Title: Designing a helical minibinder against a bacterial sorting domain: a review of candidates

The most distinctive residue of this site is a phenylalanine on a target strand, sitting right beside an aspartate and close to an arginine and a lysine. A binder here has to cover an aromatic ring and satisfy charges of both signs around it. The target is the secretion system C-terminal sorting domain-containing protein from Mucilaginibacter; domains of this family typically mark proteins for export. Structures and outcomes alike were computed, not measured in an assay, so whether any design really binds is unknown.

Target sequence: MKNSIKLAALLMLATTGVFAATPAKTTEPAKDEITVQSSAKNLLVGVSIQKETAGRAYVTFYDNNHNQVMTDFLPKNASVEKVYNLAELPYGTYTMAVASNKQVITKQIQVYKEFGKKTYVFLQ
Starting binder sequence, the first reference: SAEEFRRELDRLIDEFVADFPEEAKDMDVEELIAAQQRYQIAFAKRASQALDEYEARSGNAAELRDVEQDGLEKLSEKLDEAVEEILRRQAQ

The two are predicted to dock like this:
């Protein structure tokens, strides 16, 4: 199951604009939906973006000094599910920003050592 | 100058994109995710270091940051393409 999710996320990166045009039948501006899921046991963070409008999307991890440790740009014209592995981040506190057009979600993440193993938690 | 900085980032992107397939060609999906992120982290660090050097010489931080963001985006796109290619080959 976890491998299937990772493979699906990578395969979704390969697909762009499966639906060439969607008739707009909205009474108000549609908003992208951003969902973030945790799996601290595996050091994985899942990000899902359901895009209603084409445009720039990215995931950025910032350290405590507001430096961009990593930025991953996502497809502009497709909904995406992406998995990030935090194993490469040193111990410390990070801000993960997920942006899609004008919608932005931030999560604070503490990467730390517990019983000899690297793990993380979302902070409030 | 911002043009010099952009050329330096393009050279660095070319190096990373040339190196990644050789390292990653036999990796499974989980390993590919981790390797791609290692390359993105390493590039962001190198780009930030280069930005500091160019900012000290020219002083136009806003233009340099725009160039940095363009470079990060270009690397993301090229690494995604490389991962796609590796997975497609492995499915054969």

The phenylalanine is target Phe73, its neighbor is Asp72, and the nearby positive charges are Arg56 and Lys76. In the starting model, binder helix 3 covered this patch with Leu72, Glu73 and Ser76. Binder helix 2 ran along target Met70, Tyr84 and Asn85, chiefly through Gln37, Gln40 and Ile41, while Val29 and Ile33 met target Leu10. Each candidate below was compared with the reference of its moment.

1. The first candidate carried Arg38Lys on helix 2 and Glu73Lys on helix 3. Arg38 had rested against target Glu88, while Glu73 had formed salt bridges with target Arg56 and Lys76 and covered Phe73. The pair was predicted to be strongly damaging, and the reference stayed. The model gave no reliable placement, so new contacts cannot be described. Glu73Lys probably put a positive charge among positive charges, though the two mutations were not separated.

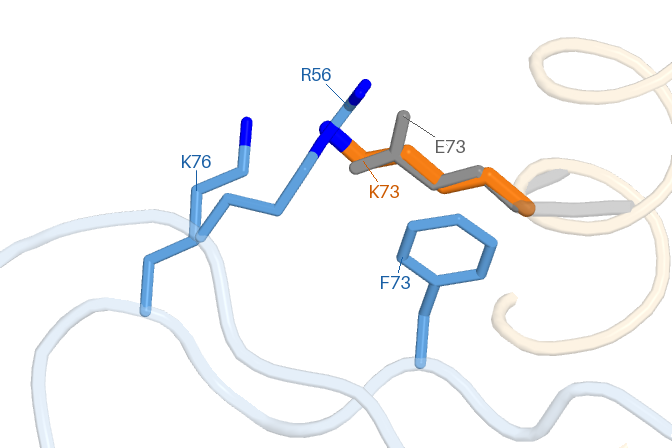
Glu73Lys, with the old side chain in gray, the new one in orange and target Arg56, Phe73 and Lys76 in blue. In every panel, a dashed line is a polar contact in that particular model; the description keeps to bonds found in a majority of the models.

2. Next came Gln37Val and Ser76Lys. Gln37 had touched target Met70, Tyr84 and Asn85, and its side chain had hydrogen-bonded to the backbone of Asn85; Ser76 had done the same to the backbone of Phe73. Together the mutations were expected to reduce affinity greatly, and neither was kept. No dependable interface was modelled. Valine's side chain cannot hydrogen-bond, which may have contributed, but the pair leaves the blame open.

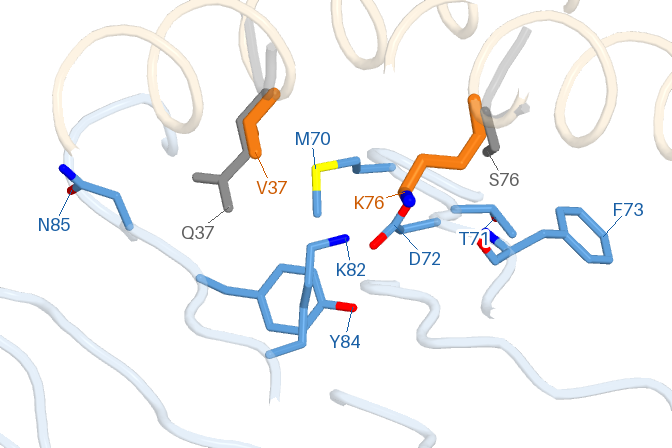
Gln37Val and Ser76Lys near target Met70, Asp72, Phe73, Lys82, Tyr84 and Asn85.

3. This candidate changed two neighbors on helix 3, Leu72Val and Glu73Trp. Leu72 had covered target Phe73, and Glu73 had added its salt bridges with Arg56 and Lys76. The double change was predicted to destabilize the complex severely, so the reference was unchanged. The new side chains had no trustworthy pose. Tryptophan offered an aromatic surface to Phe73 but no negative charge for the two basic residues, a likely but unproven cause.

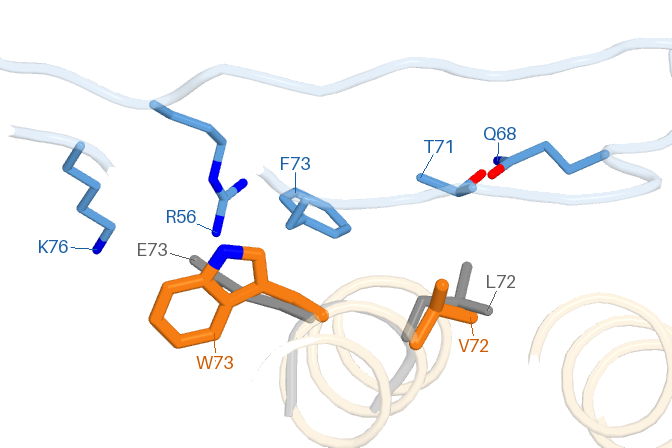
Leu72Val and Glu73Trp beside target Arg56, Phe73 and Lys76.

4. Val29Leu and Gln37Ala were both on helix 2. Val29 had touched target Leu10, and Gln37 had held its contacts with Met70, Tyr84 and Asn85. A large predicted loss followed, and the reference stood. The model did not settle on an interface. Alanine is small and cannot replace glutamine's side-chain hydrogen bond, so it is the more suspect member of the pair, without being shown to be the cause.

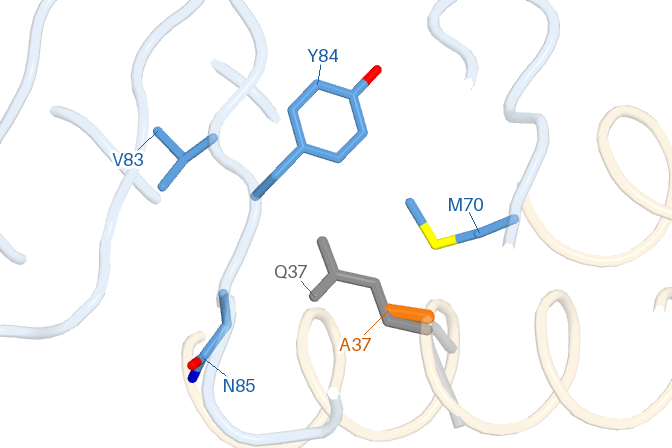
Gln37Ala near target Met70, Val83, Tyr84 and Asn85.

5. Gln37Tyr was combined with Ile41Val, one helical turn further along. Gln37 had the contacts already described; Ile41 had lain against target Val69 and Met70. The combination was predicted to be very harmful and was dropped. Again the placement was too uncertain to read. Tyrosine can hydrogen-bond, but it is much bulkier than glutamine and may not have fitted the same space.

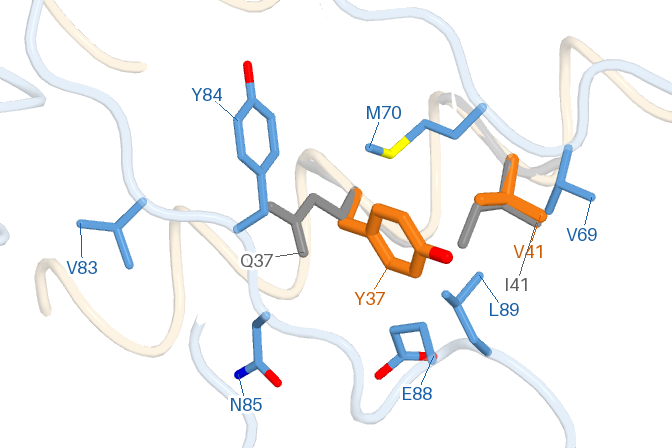
Gln37Tyr and Ile41Val near target Val69, Met70, Tyr84 and Asn85.

6. Ala34Leu was a single mutation on helix 2. Alanine had only grazed target Asn85 and Glu88. The change was predicted to stabilize the complex by a large margin, and it became the new reference. Leu34 now made firm contact with Asn85. The larger nonpolar side chain probably buried more surface where alanine had left room.

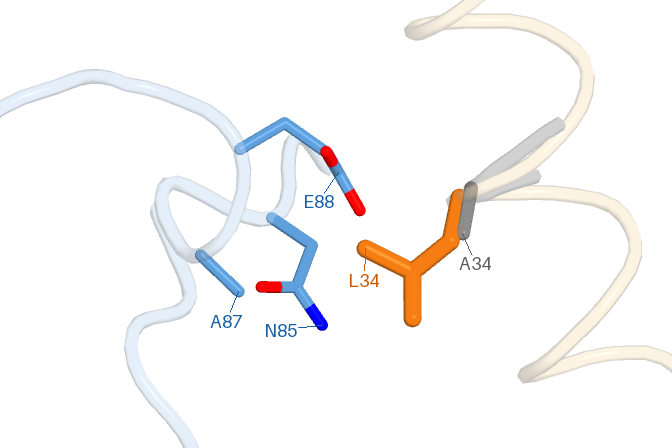
Ala34Leu beside target Asn85, Ala87 and Glu88.

7. Asn60Asp, in a loop, was paired with Leu72Gln on helix 3. Asn60 had no steady target contact; Leu72 had touched target Thr71 and Phe73. The pair was predicted to be advantageous, a plain gain, and was carried forward. Gln72 kept Phe73 but gave up Thr71, while unchanged Ile33 reached target Val83 and Gln69 hydrogen-bonded to Arg56. Glutamine's polarity may suit this mixed surface, but the credit cannot be divided between the mutations.

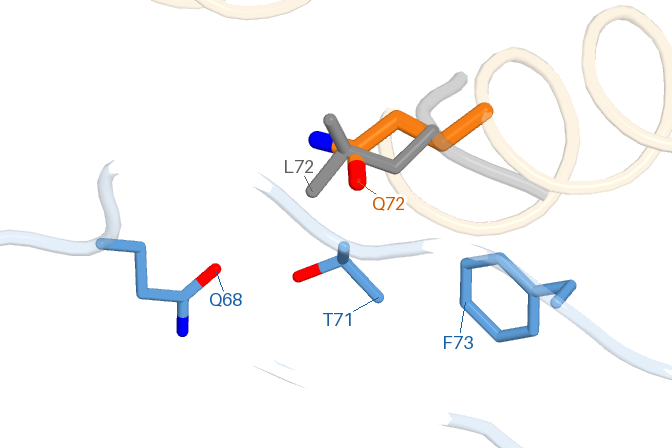
Leu72Gln beside target Gln68, Thr71 and Phe73.

8. Ile41Val returned, this time with Asp52Glu, both on helix 2. Ile41 had touched target Val69 and Met70, and Asp52 nothing steadily. The candidate was expected to enhance affinity plainly, and it replaced the reference. Val41 kept only Met70. Elsewhere the backbone of Glu30 gained a hydrogen bond to Asn85 and Gln69 touched Arg56 and Phe73, but Arg38 lost Glu88 and Gln40 lost its packing against Met70 and Asp72. These mixed contacts do not clearly explain the gain.

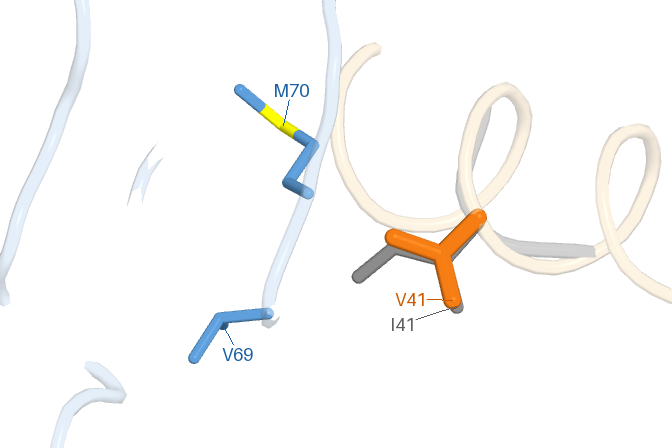
Ile41Val near target Val69 and Met70.

9. Glu30Leu on helix 2 came with Leu87Phe on helix 3. The backbone of Glu30 had hydrogen-bonded to target Asn85, while Leu87 had no steady contact. The pair was predicted to be heavily damaging and was not kept. No reliable interface emerged. Since that bond belonged to the backbone, losing the glutamate side chain does not by itself explain the result.

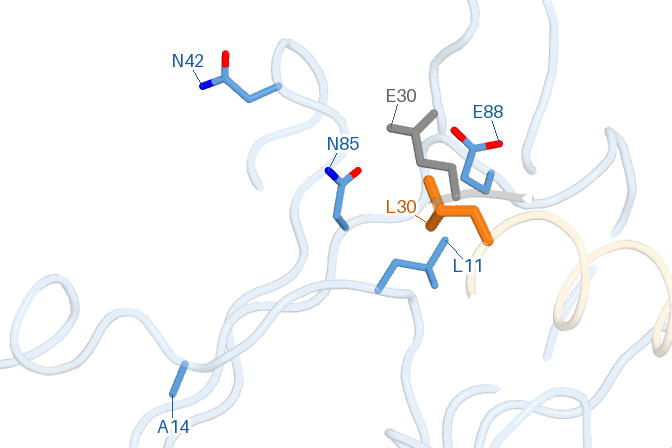
Glu30Leu near target Leu11, Asn42, Asn85 and Glu88.

10. Glu73Met was tested alone. By now Glu73 bridged target Arg56 and Lys76, touched Phe73, Leu74 and Pro75, and hydrogen-bonded through its side chain to the backbone of Lys76. The mutation was predicted to be tolerated, with essentially no change, and the reference kept its glutamate. Met73 lost the salt bridges yet still lay against Phe73, Leu74, Pro75 and Lys76. Its long nonpolar side chain probably compensated for the missing charge.

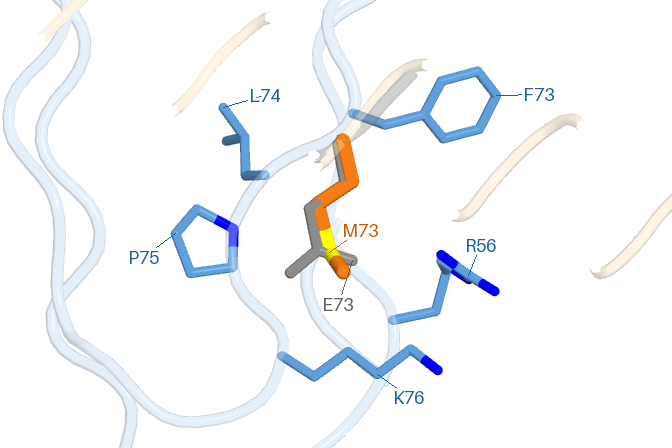
Glu73Met beside target Arg56, Phe73, Leu74, Pro75 and Lys76.

11. Ile33Leu, also alone, exchanged one nonpolar side chain for another of equal size. Ile33 had touched target Val83, Tyr84 and Asn85. The swap was predicted to be strongly harmful, and isoleucine remained. Leu33 lost Tyr84, and away from the mutation Glu73 lost Pro75 and Ser76 lost its hydrogen bond to Lys82. The likely inference is that side-chain shape matters here, not just greasiness.

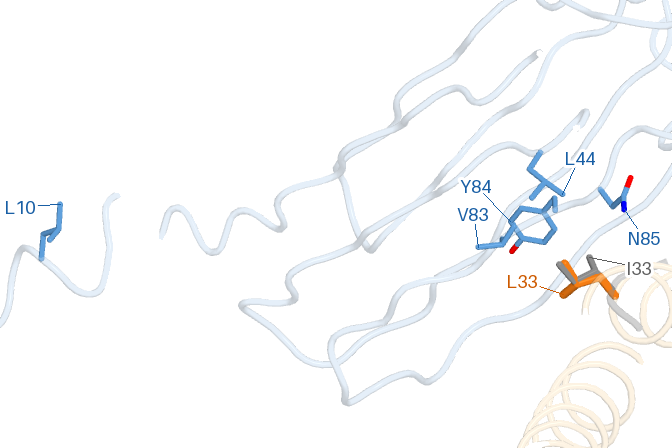
Ile33Leu near target Leu10, Leu44, Val83, Tyr84 and Asn85.

12. Leu34Tyr revisited position 34 by itself. Leu34 had rested on target Asn85 and Glu88. The mutation was expected to reduce affinity sharply, so leucine stayed. The tyrosine had no dependable pose. A bulkier aromatic side chain with a polar end probably did not suit the space that leucine filled.

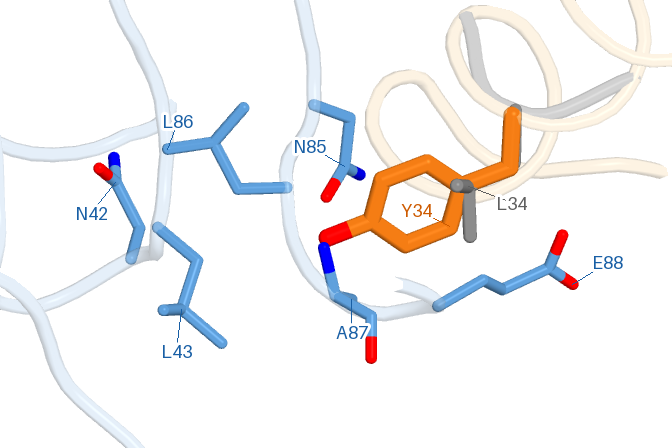
Leu34Tyr near target Asn42, Asn85, Ala87 and Glu88.

13. Gln37Lys was joined with Glu73Leu. Gln37 had touched target Met70 and hydrogen-bonded to the backbone of Asn85; Glu73 had its salt bridges and its contacts along Phe73 to Lys76. The outcome was a large predicted destabilization, and both were discarded. The new contacts could not be trusted. Leucine removed the charge, but so had the tolerated methionine, so charge loss alone is a poor explanation.

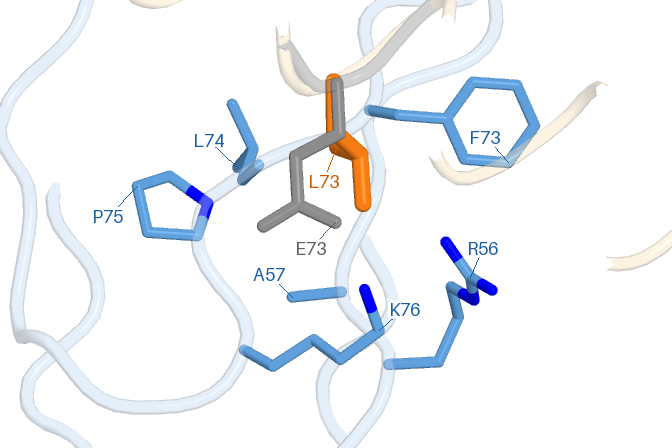
Glu73Leu beside target Arg56, Phe73, Leu74, Pro75 and Lys76.

14. Gln36Glu and Gln37Ala were adjacent on helix 2. Gln36 had made only slight contact with target Lys6 and Lys82, while Gln37 had held Met70 and the backbone of Asn85. The candidate was predicted to be severely damaging and left the reference untouched. Its interface was unresolved. A glutamate near two lysines should be favorable, so suspicion falls on the alanine, though this pairing cannot prove it.

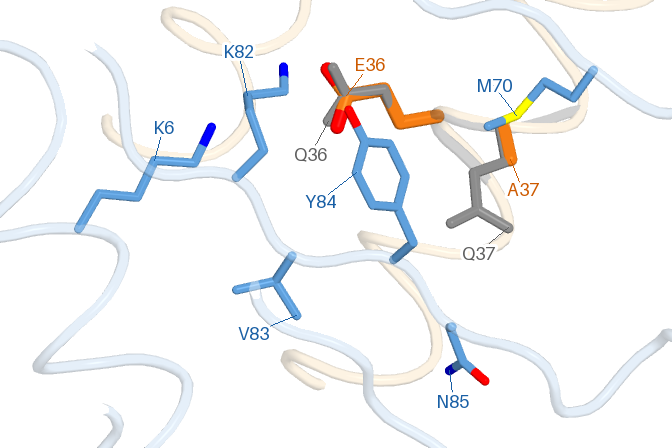
Gln36Glu and Gln37Ala near target Lys6, Met70, Lys82, Tyr84 and Asn85.

15. Val41Leu was tried with Ser76Asn. Val41 had touched target Met70, and Ser76 had hydrogen-bonded to Asp72 and Lys82. Together they were predicted to be very harmful, and neither entered the reference. No firm pose was available. Both replacements are larger than the originals, so crowding is possible, but nothing shows which mattered.

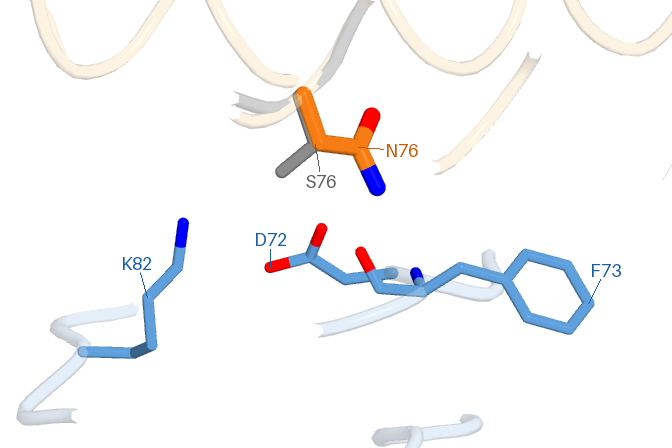
Ser76Asn beside target Asp72, Phe73 and Lys82.

16. Ile33Val was coupled with Asp66Asn on helix 3. Ile33 had touched target Val83, Tyr84 and Asn85; Asp66 had formed a salt bridge with Arg56. A steep fall in predicted affinity resulted, and the reference held. The model was unsure of the new interface. Asparagine is neutral and cannot keep the salt bridge, while valine is smaller than isoleucine; either could have contributed.

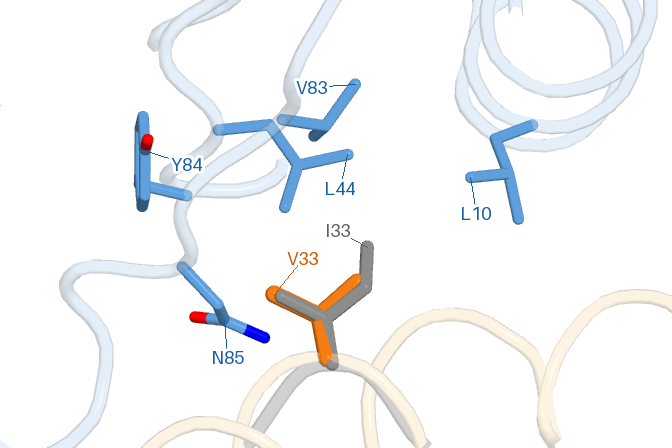
Ile33Val near target Leu10, Leu44, Val83, Tyr84 and Asn85.

17. Phe5Leu on helix 1 accompanied Gln40Ile on helix 2. Phe5 had no steady target contact, and Gln40 had hydrogen-bonded to target Asp72. The pair was predicted to be helpful, a plain improvement, and became the reference. Ile40 gave up that hydrogen bond and lay against Met70, and Gln37 regained Tyr84. A nonpolar match to methionine is a plausible reason, although Phe5Leu was never tested separately.

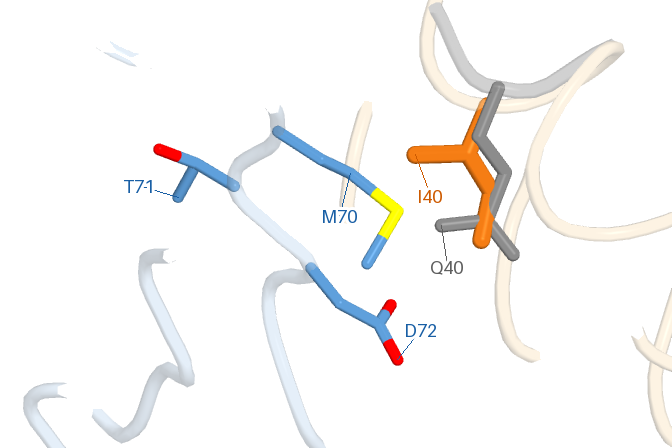
Gln40Ile near target Met70, Thr71 and Asp72.

18. Asp70Leu and Gln72Phe both altered helix 3. Asp70 had formed salt bridges with target Arg56 and Lys76, and Gln72 had covered Phe73. The double mutation was predicted to be profoundly damaging and was rejected. No confident contacts replaced the old ones. Leucine cannot pair with the two positive charges, which probably hurt, but phenylalanine's share is unknown.

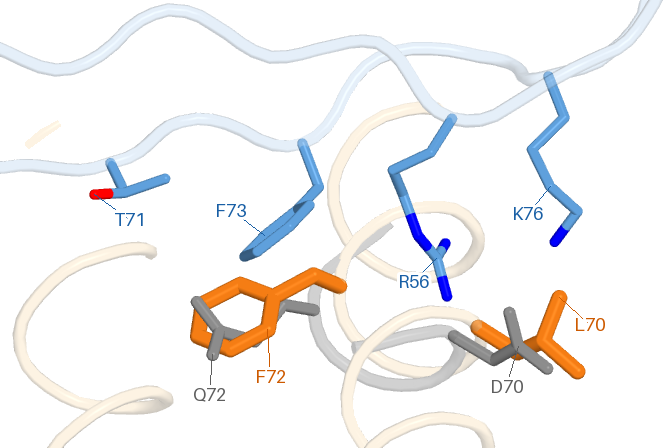
Asp70Leu and Gln72Phe beside target Arg56, Thr71, Phe73 and Lys76.

19. Gln37Thr was combined with Glu73Gly. Gln37 had touched target Met70 and Tyr84 and hydrogen-bonded to the backbone of Asn85; Glu73 had kept its salt bridges and broad contacts. The pair was expected to weaken binding greatly, and the reference did not change. Its pose was unreliable. Both replacements are much smaller, and glycine has no side chain to cover the phenylalanine patch, so lost contact is a likely cause.

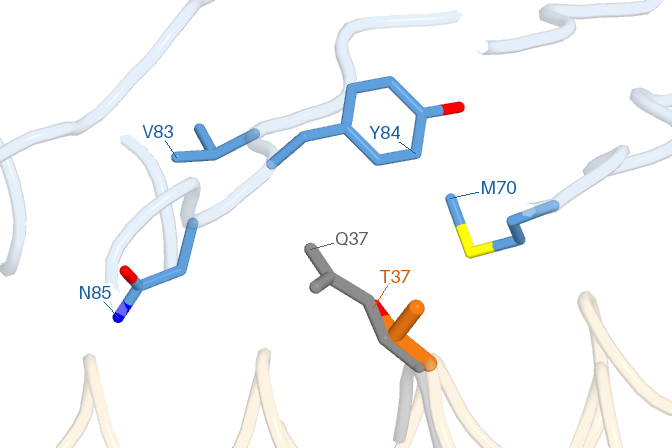
Gln37Thr near target Met70, Val83, Tyr84 and Asn85.

The best design was therefore the candidate with Phe5Leu and Gln40Ile, which also carried Ala34Leu, Ile41Val, Asp52Glu, Asn60Asp and Leu72Gln. It was predicted to be far better than the starting design, with a confidently modelled interface.

Final binder sequence: SAEELRRELDRLIDEFVADFPEEAKDMDVEELILAQQRYIVAFAKRASQALEEYEARSGDAAELRDVEQDGQEKLSEKLDEAVEEILRRQAQ

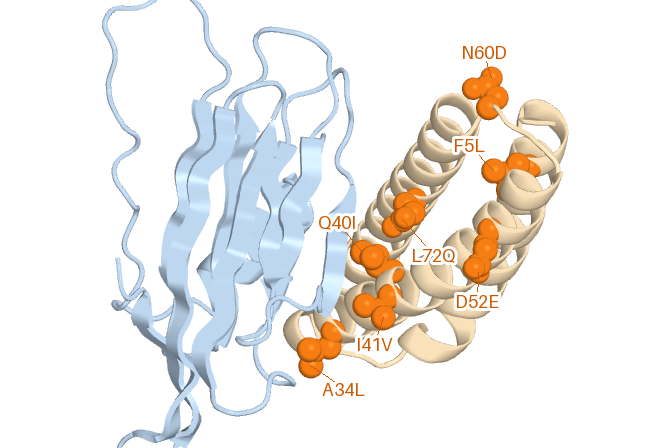
The whole final complex, with the target in pale blue, the binder in pale orange and the side chains that differ from the start as orange spheres.

For this target, the predictions favor a two-helix grip. On helix 2, position 34 wants a mid-sized nonpolar side chain: leucine far surpassed alanine, and tyrosine failed. Position 33 favors isoleucine; leucine alone was harmful, while valine failed only in a pair. Position 37 favors glutamine, since every candidate that replaced it fell far behind, though always with a second mutation present. Near target Met70, isoleucine at 40 and valine at 41 were accepted in improved designs, without separate proof for either.

On helix 3, the predictions favor acidic residues facing target Arg56 and Lys76, at positions 66, 70 and 73. The need is not absolute at 73, where methionine alone matched glutamate; lysine, tryptophan, leucine and glycine there all failed in pairs. Glutamine at 72 and serine at 76 belong to the best design, but their alternatives were never isolated. What to avoid, then, is added positive charge beside Arg56 and Lys76, aromatic bulk at 34, and casual replacement of Ile33 or Gln37, even by residues that look similar.